The target was the NIF system FeS cluster assembly NifU C-terminal domain-containing protein from the Terrabacteria group.

Target sequence: MKDKEIEKKINEVLDKIRPYLENDGGSVKFNRYENGVVYVTLVGACAGCPLASSTLEDGIETALVNEIPEVIKVINEN

Starting nanobody, numbered sequentially along the chain: QVQLVESGGGLVQAGGSLRLSCAASGAPLLFYDMTWFRQAPGKEREFVAAVNNLGTSTTYLPSVKGRFTISRDNAKNTVYLQMSSLKPEDTAVYYCGGRSLSLPSPGGLPHYWGQGTQVTVSS

In silico complex, binder last:
Amino acid sequence: MKDKEIEKKINEVLDKIRPYLENDGGSVKFNRYENGVVYVTLVGACAGCPLASSTLEDGIETALVNEIPEVIKVINEN
Amino acid sequence: QVQLVESGGGLVQAGGSLRLSCAASGAPLLFYDMTWFRQAPGKEREFVAAVNNLGTSTTYLPSVKGRFTISRDNAKNTVYLQMSSLKPEDTAVYYCGGRSLSLPSPGGLPHYWGQGTQVTVSS
């Protein structure tokens, strides 16, 4: 699948997710896709999470990997 | 906004088991850390167990560790608390709490709460 097609699918998934994040006061912006890695900017990420190793980008990564096999990782660039 | 509804409470003999459920609607739980709290009459609300959004990390109140298991099922948008070897001191209203990963959470407390489900353990 070409990168432009993959980016289109990424944005479709992010568009489905974004309203839920915005209802809580957060958001997600797509920056770029390179070699299986999706770069995003996140707003409102949890500070002081007591459970360690869990982040908003990990949840977004799970959602993307479930729908788009070419995606292997999500990185927050904020 | 996410809404949380607990179920599965009831009356049980000491040593027995119950499984509590917390069904979520209005948002995918994938973007929430989930917590069970309980409150006995005349006492403050007490942390019981927590699970991160991916289900890879859990934390327990020391007095329930080894007897209670928190888990989640993302396909059903539901969190569970399996309670075993129940004791009369486990008697309380059990609350499900959701902490949004999109918001700051001073002290790590949930932003959203269910109505609670009563668990009563008789001797």

All structures and binding effects below were computed, not measured.

## Mutant 1: CDR1 and CDR3

D33Y, S102L and L103P together were predicted to weaken binding greatly relative to the starting design. Binder D33 had lain against target L51 and hydrogen-bonded to target S54, while binder L103 had shared a backbone hydrogen bond with target G44. Proline lacks an amide hydrogen and restricts the backbone, so it may have disturbed that pairing, but the mutant could not be placed reliably.

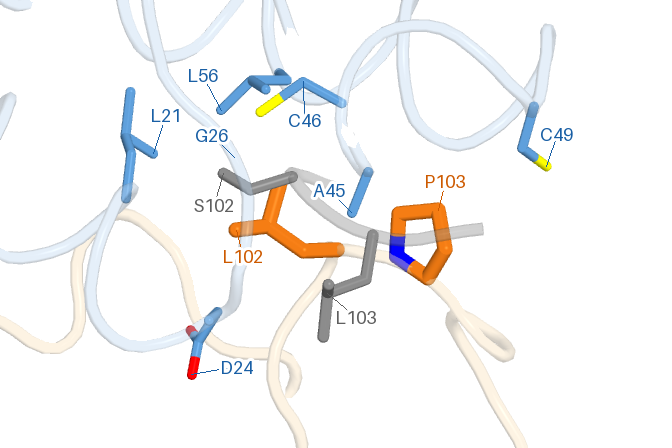
S102L and L103P near target L21, D24 and L56, with old side chains gray, new ones orange and target residues blue. Each close-up shows one of several predicted models, with close polar atoms joined by dashes; the text counts only contacts that most of the models share.

## Mutant 2: CDR1 and CDR2

The combination of Y32N, D33E and L54P ranked far worse. Binder Y32 had hydrogen-bonded to target D24, and binder L54 had rested on target D58. No dependable complex emerged, though a shorter asparagine and a longer glutamate could both have misaligned hydrogen bonds.

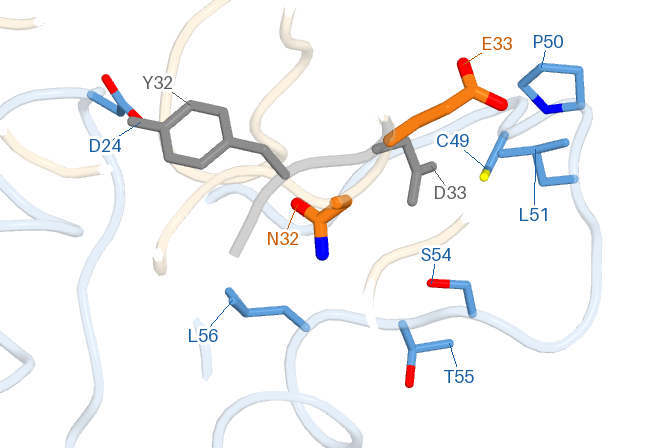
D33E and Y32N overlaid on the earlier pose, near target D24, L51 and S54.

## Mutant 3: position 53

With N53Y alone, computed binding went down sharply. The binder's asparagine had hydrogen-bonded to target S54. The tyrosine's placement was uncertain, but its ring was plausibly too bulky for this polar contact.

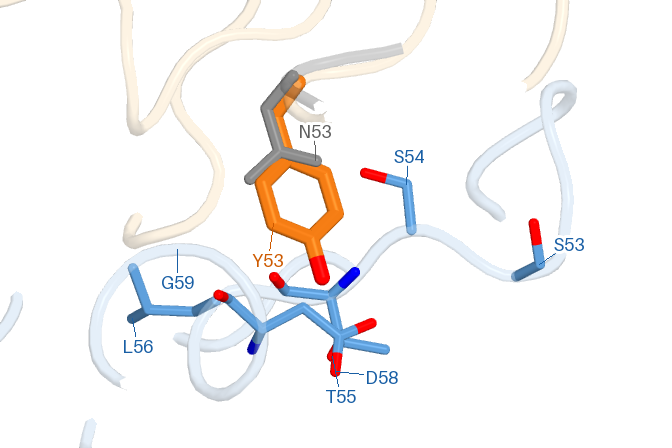
N53Y overlaid on the earlier pose, near target S54, T55 and D58.

## Mutant 4: all three CDRs

F31I, A50Y and L101I were expected to reduce affinity severely. Binder F31 had covered a hydrophobic patch formed by target I17, L21, L56, G59 and I60. Binder A50 had touched target L51, and binder L101 target L56. Reshaping these side chains may have spoiled the fit, although the model was too uncertain to show how.

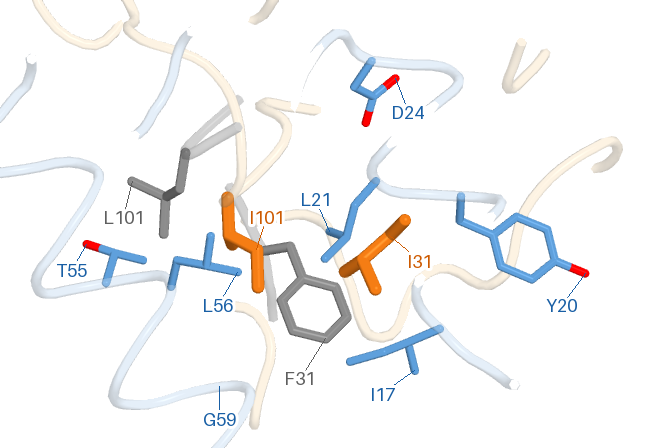
L101I and F31I beside target I17, L21 and L56.

## Mutant 5: CDR1

P28H, F31T and D33F ranked much worse. Binder P28 had leaned on target Y20, and the new contacts could not be established. A small, polar threonine would probably cover the hydrophobic patch poorly, but its effect was not isolated.

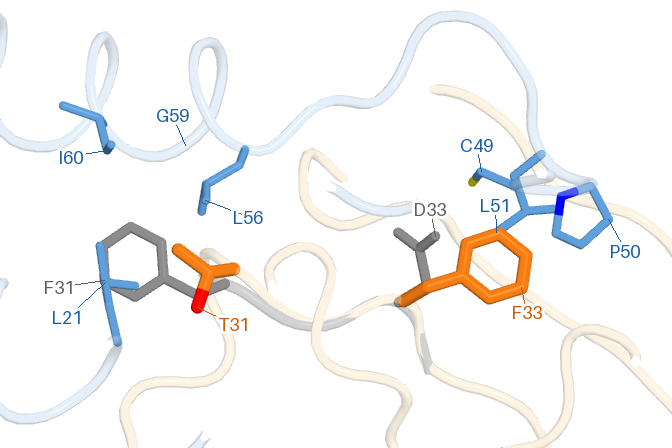
F31T and D33F overlaid on the earlier pose, near target L21, L51 and I60.

## Mutant 6: positions 26 and 101

G26N with L101A was predicted to strengthen binding, and this mutant became the running best. Binder position 26 only grazed target Y20 before and after. Binder L101 had touched target L56 and formed a backbone hydrogen bond with target C46; alanine gave up that bond and sat against target T55 and L56.

The pose shifted. Binder D33 switched its hydrogen bond from target S54 to T55, and binder D33 and N52 left target L51. Binder N53 settled against target T55, and binder S102 against target D24. The smaller alanine may have allowed this reseating.

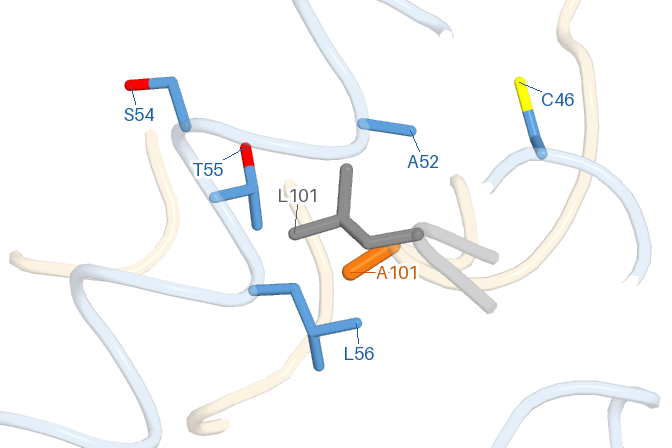
L101A among target C46, T55 and L56.

## Mutant 7: CDR1

A27V, L30V and Y32F were expected to hurt badly. Binder A27 had skimmed target Y20, and binder L30 had lain on target G59 and T62. Phenylalanine lacks the hydroxyl with which tyrosine can bond to target D24, a possible cause that the unreliable pose left unconfirmed.

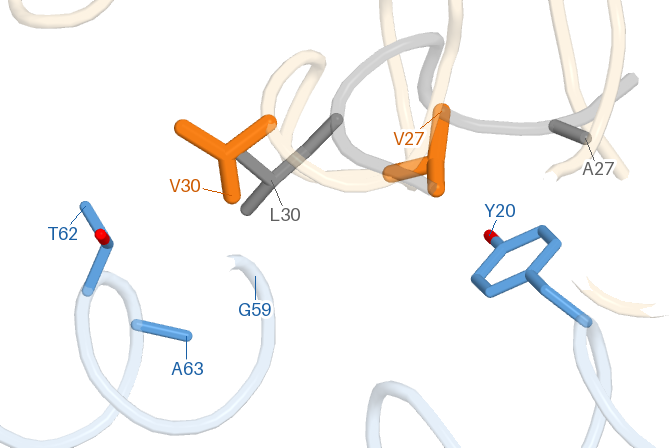
L30V and A27V near target Y20, G59 and T62.

## Mutant 8: positions 30 and 54

Computed binding went down steeply with L30K and L54S. The two binder leucines had covered a helical stretch comprising target D58, G59 and T62. Charged or small polar replacements may have sacrificed that packing, though no trustworthy arrangement was found.

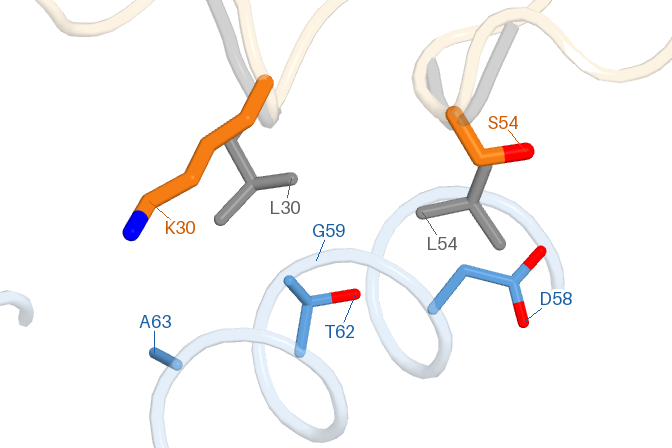
L30K and L54S beside target D58, G59 and T62.

## Mutant 9: CDR2 and CDR3

L54D, S102L and L103I ranked far worse than the running best. Binder L102 reached target L21, G26 and L56 in addition to D24, and binder I103 kept the contact with target D24. However, binder D54 put a negative charge beside target D58, where leucine had packed. Repulsion probably outweighed the added contacts.

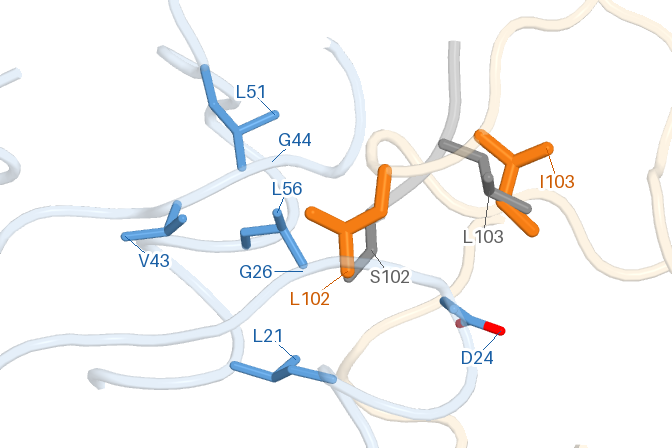
S102L and L103I near target L21, D24, G26 and L56.

## Mutant 10: position 28

P28L was expected to enhance affinity and was carried forward. Proline had touched target Y20, whereas leucine reached both Y20 and I17. Wider hydrophobic coverage likely explained the gain, which came despite the loss of the hydrogen bond from binder D33 to target T55.

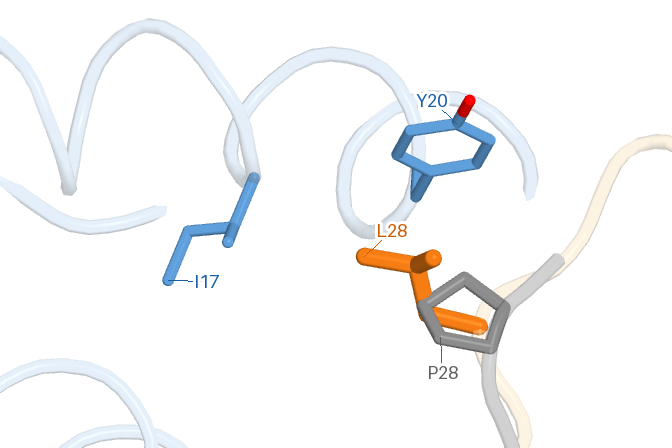
P28L beside target I17 and Y20.

## Mutant 11: positions 28 and 53

L28F and N53D were predicted to weaken binding substantially. In a different pose, binder F28 met target I17, G59 and I60 but left Y20. Binder N53 had packed against target T55 and hydrogen-bonded to its backbone, while aspartate found no lasting partner. Either the larger ring or the exchange of an amide for a charge could have unseated the binder.

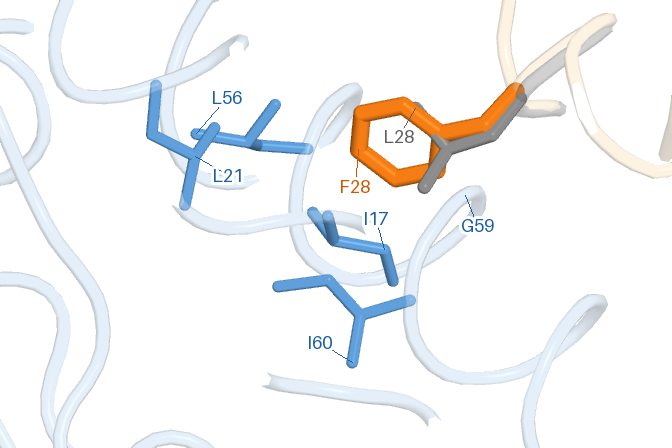
L28F near target I17, G59 and I60, with the old binder overlaid on the new pose.

## Mutant 12: CDR3

The pair L103T and Y112R ranked much worse. Binder T103 traded leucine's packing against target D24 for a hydrogen bond to its backbone. Binder Y112 had both touched and hydrogen-bonded to that aspartate, but arginine made no stable target contact. An opposite charge apparently could not stand in for a well-placed tyrosine.

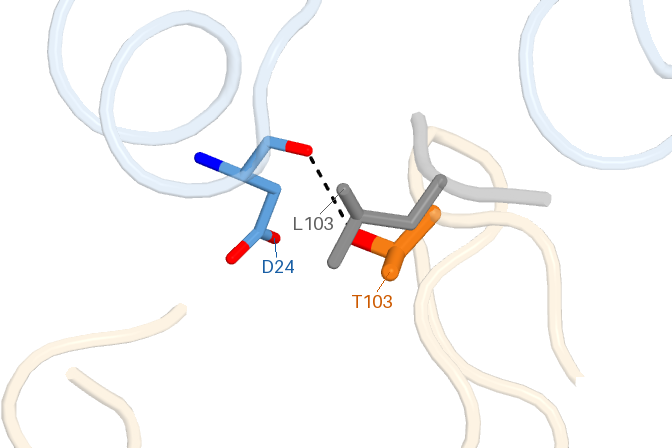
L103T next to target D24.

## Mutant 13: CDR3

With S100T, S102L and H111N, computed binding went up, and all three entered the running best. Binder T100 stayed against target D24 without serine's hydrogen bond, position 111 had no regular partner before or after, and binder A101 lost touch with target T55. Binder L102 added target L21, G26 and L56 to its D24 contact.

That largely nonpolar packing was the likeliest benefit, although S102L was never tried alone. Its presence in mutants 1 and 9 suggested that companion mutations could mask a useful change.

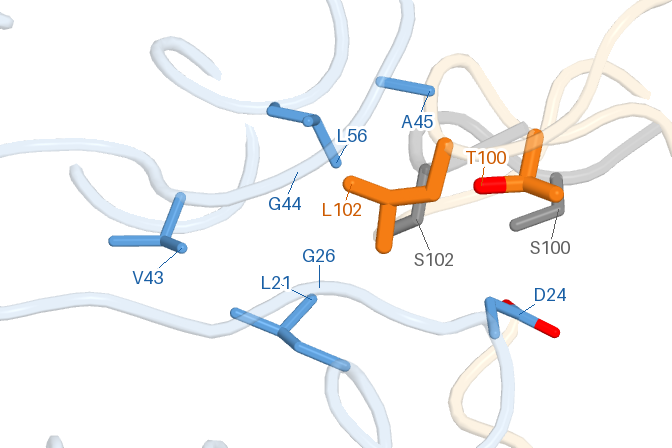
S102L and S100T among target L21, D24, G26 and L56.

## Mutant 14: CDR1 and CDR3

F31L, Y32T and L102Y were expected to reduce affinity greatly. They removed the binder's rings from the hydrophobic patch and from target D24, and introduced one where leucine had fitted against target L21 and L56. Without a credible pose, both lost contacts and crowding remained possible.

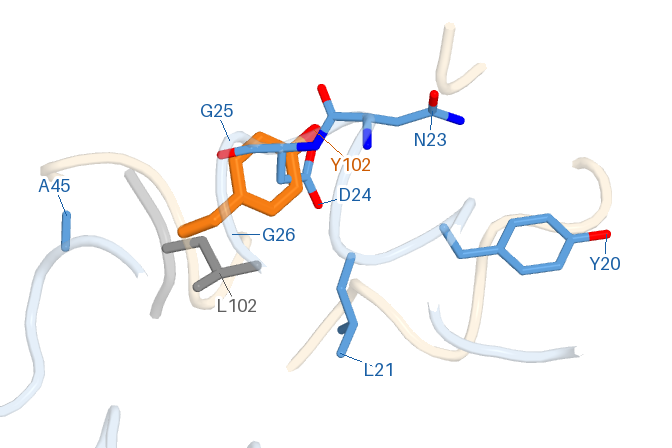
L102Y overlaid on the earlier pose, near target L21, D24 and G26.

## Mutant 15: CDR1 and CDR3

N26G, A101L and L109E ranked far worse. Binder G26 retained a backbone hydrogen bond to target N23, and position 109 stayed without a consistent contact. Restoring binder L101 added target T55 to its L56 contact, and binder T100 gained a hydrogen bond to target D24. Yet packing was lost between binder L102 and target G26, and between binder Y112 and target D24. As in mutant 6, a small residue at 101 seemed to seat the loop better.

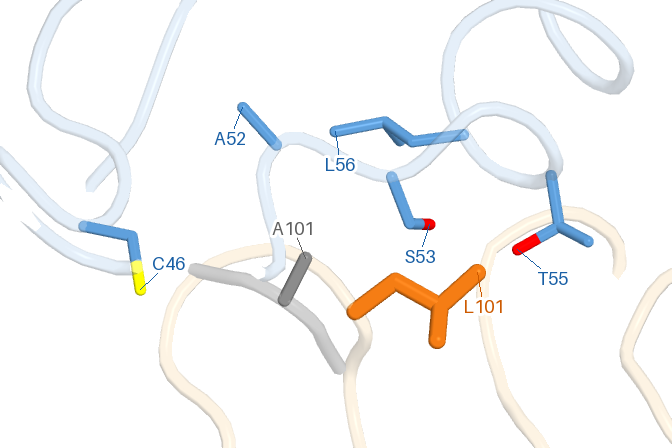
A101L near target C46, T55 and L56.

## Mutant 16: positions 54 and 102

L54Y plus L102D was expected to hurt considerably. Binder L54 had lain on target D58, and binder L102 against target L21, D24, G26 and L56. Aspartate would presumably suit those leucines and the acidic neighbor poorly, but its location was unresolved.

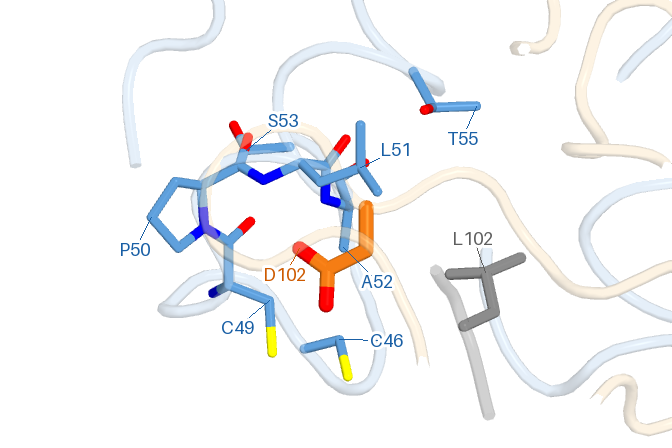
L102D overlaid on the earlier pose, with target C46, C49 and L51.

## Mutant 17: CDR1 and CDR3

Y32I, L103F and Y112P sent computed binding far down. Binder L103 had only brushed target D24, whereas both tyrosines had hydrogen-bonded to it. Removing them may explain why no convincing complex formed.

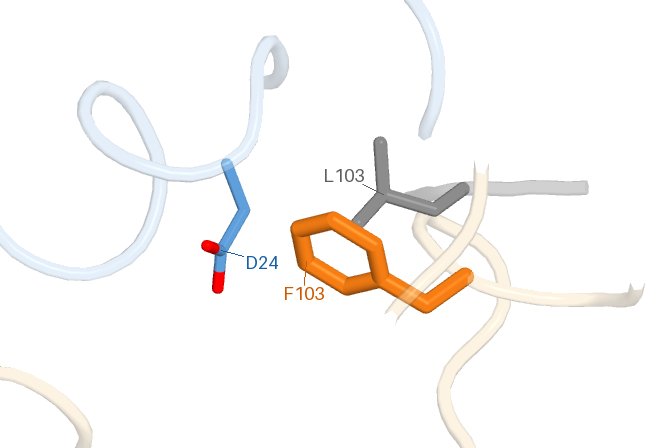
L103F beside target D24.

## Mutant 18: positions 30 and 99

L30N and R99F were predicted to weaken binding markedly. Binder N30 exchanged packing against target G59 and T62 for a hydrogen bond to the G59 backbone, perhaps a poor trade. Neither residue at binder position 99 engaged the target consistently, although an effect on loop shape remained possible.

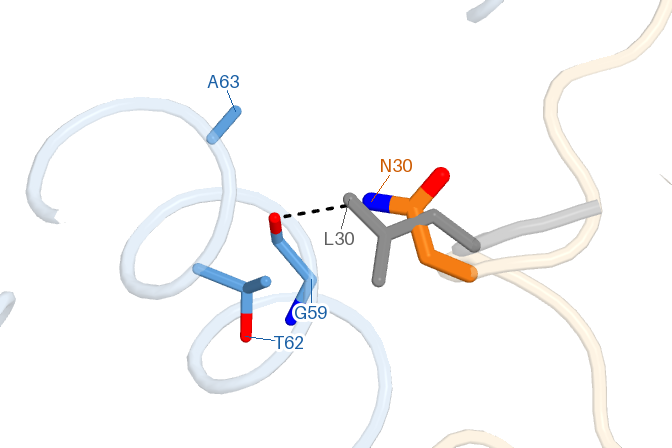
L30N near target G59, T62 and A63.

## Mutant 19: CDR1

N26G with L28N ranked much worse. Binder N26 had bonded through its backbone to target N23, which glycine had also managed in mutant 15. Suspicion therefore fell more on the loss of leucine against target I17 and Y20, though the new pose was too doubtful to interpret.

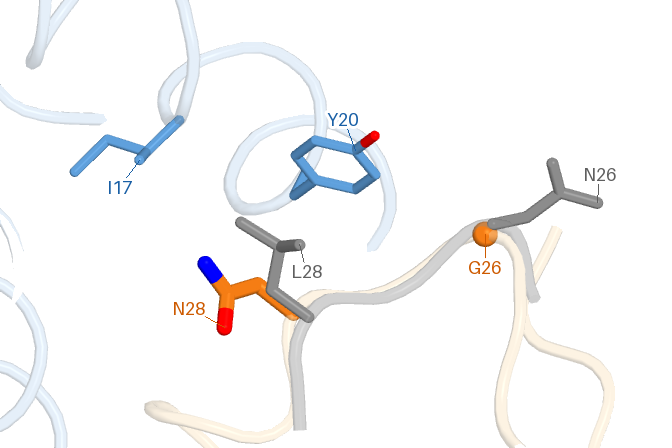
L28N and N26G overlaid on the earlier pose, near target I17 and Y20.

## What the predictions favored

Mutant 13 was the overall best. Carrying G26N, P28L, S100T, L101A, S102L and H111N, it ranked far better than the start and had a confidently modelled interface.

Final sequence: QVQLVESGGGLVQAGGSLRLSCAASNALLLFYDMTWFRQAPGKEREFVAAVNNLGTSTTYLPSVKGRFTISRDNAKNTVYLQMSSLKPEDTAVYYCGGRTALLPSPGGLPNYWGQGTQVTVSS

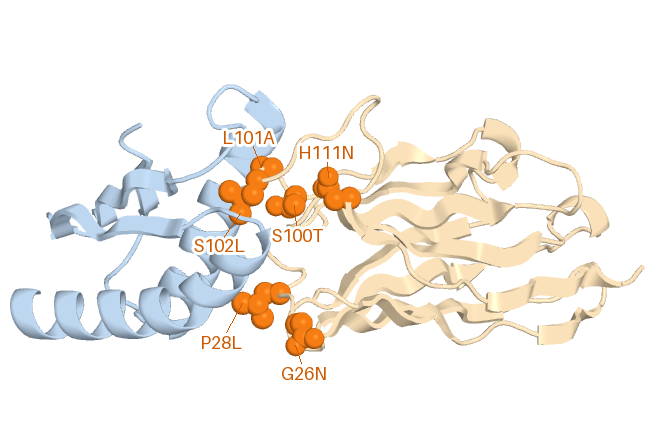
The final complex, with the target pale blue, the binder pale orange and side chains that differ from the start as orange spheres.

The predictions favored hydrophobic coverage of the target's helices: binder L28 on target I17 and Y20, binder L30 on target G59 and T62, and binder F31 and L102 sharing target L21 and L56. A small alanine appeared to suit binder position 101, and an uncharged leucine at 54 suited the approach to target D58.

The favored polar contacts centered on target D24, which took hydrogen bonds from binder Y32 and Y112, and target T55, which bonded to binder N53 and, in the final model, D33 again.

Tyrosine at binder position 53 was the clearest thing to avoid. Less directly, since these mutations came in groups, the predictions disfavored acidic residues at binder positions 53, 54 and 102, polar replacements at 28, 30 and 31, and removal of either tyrosine facing target D24.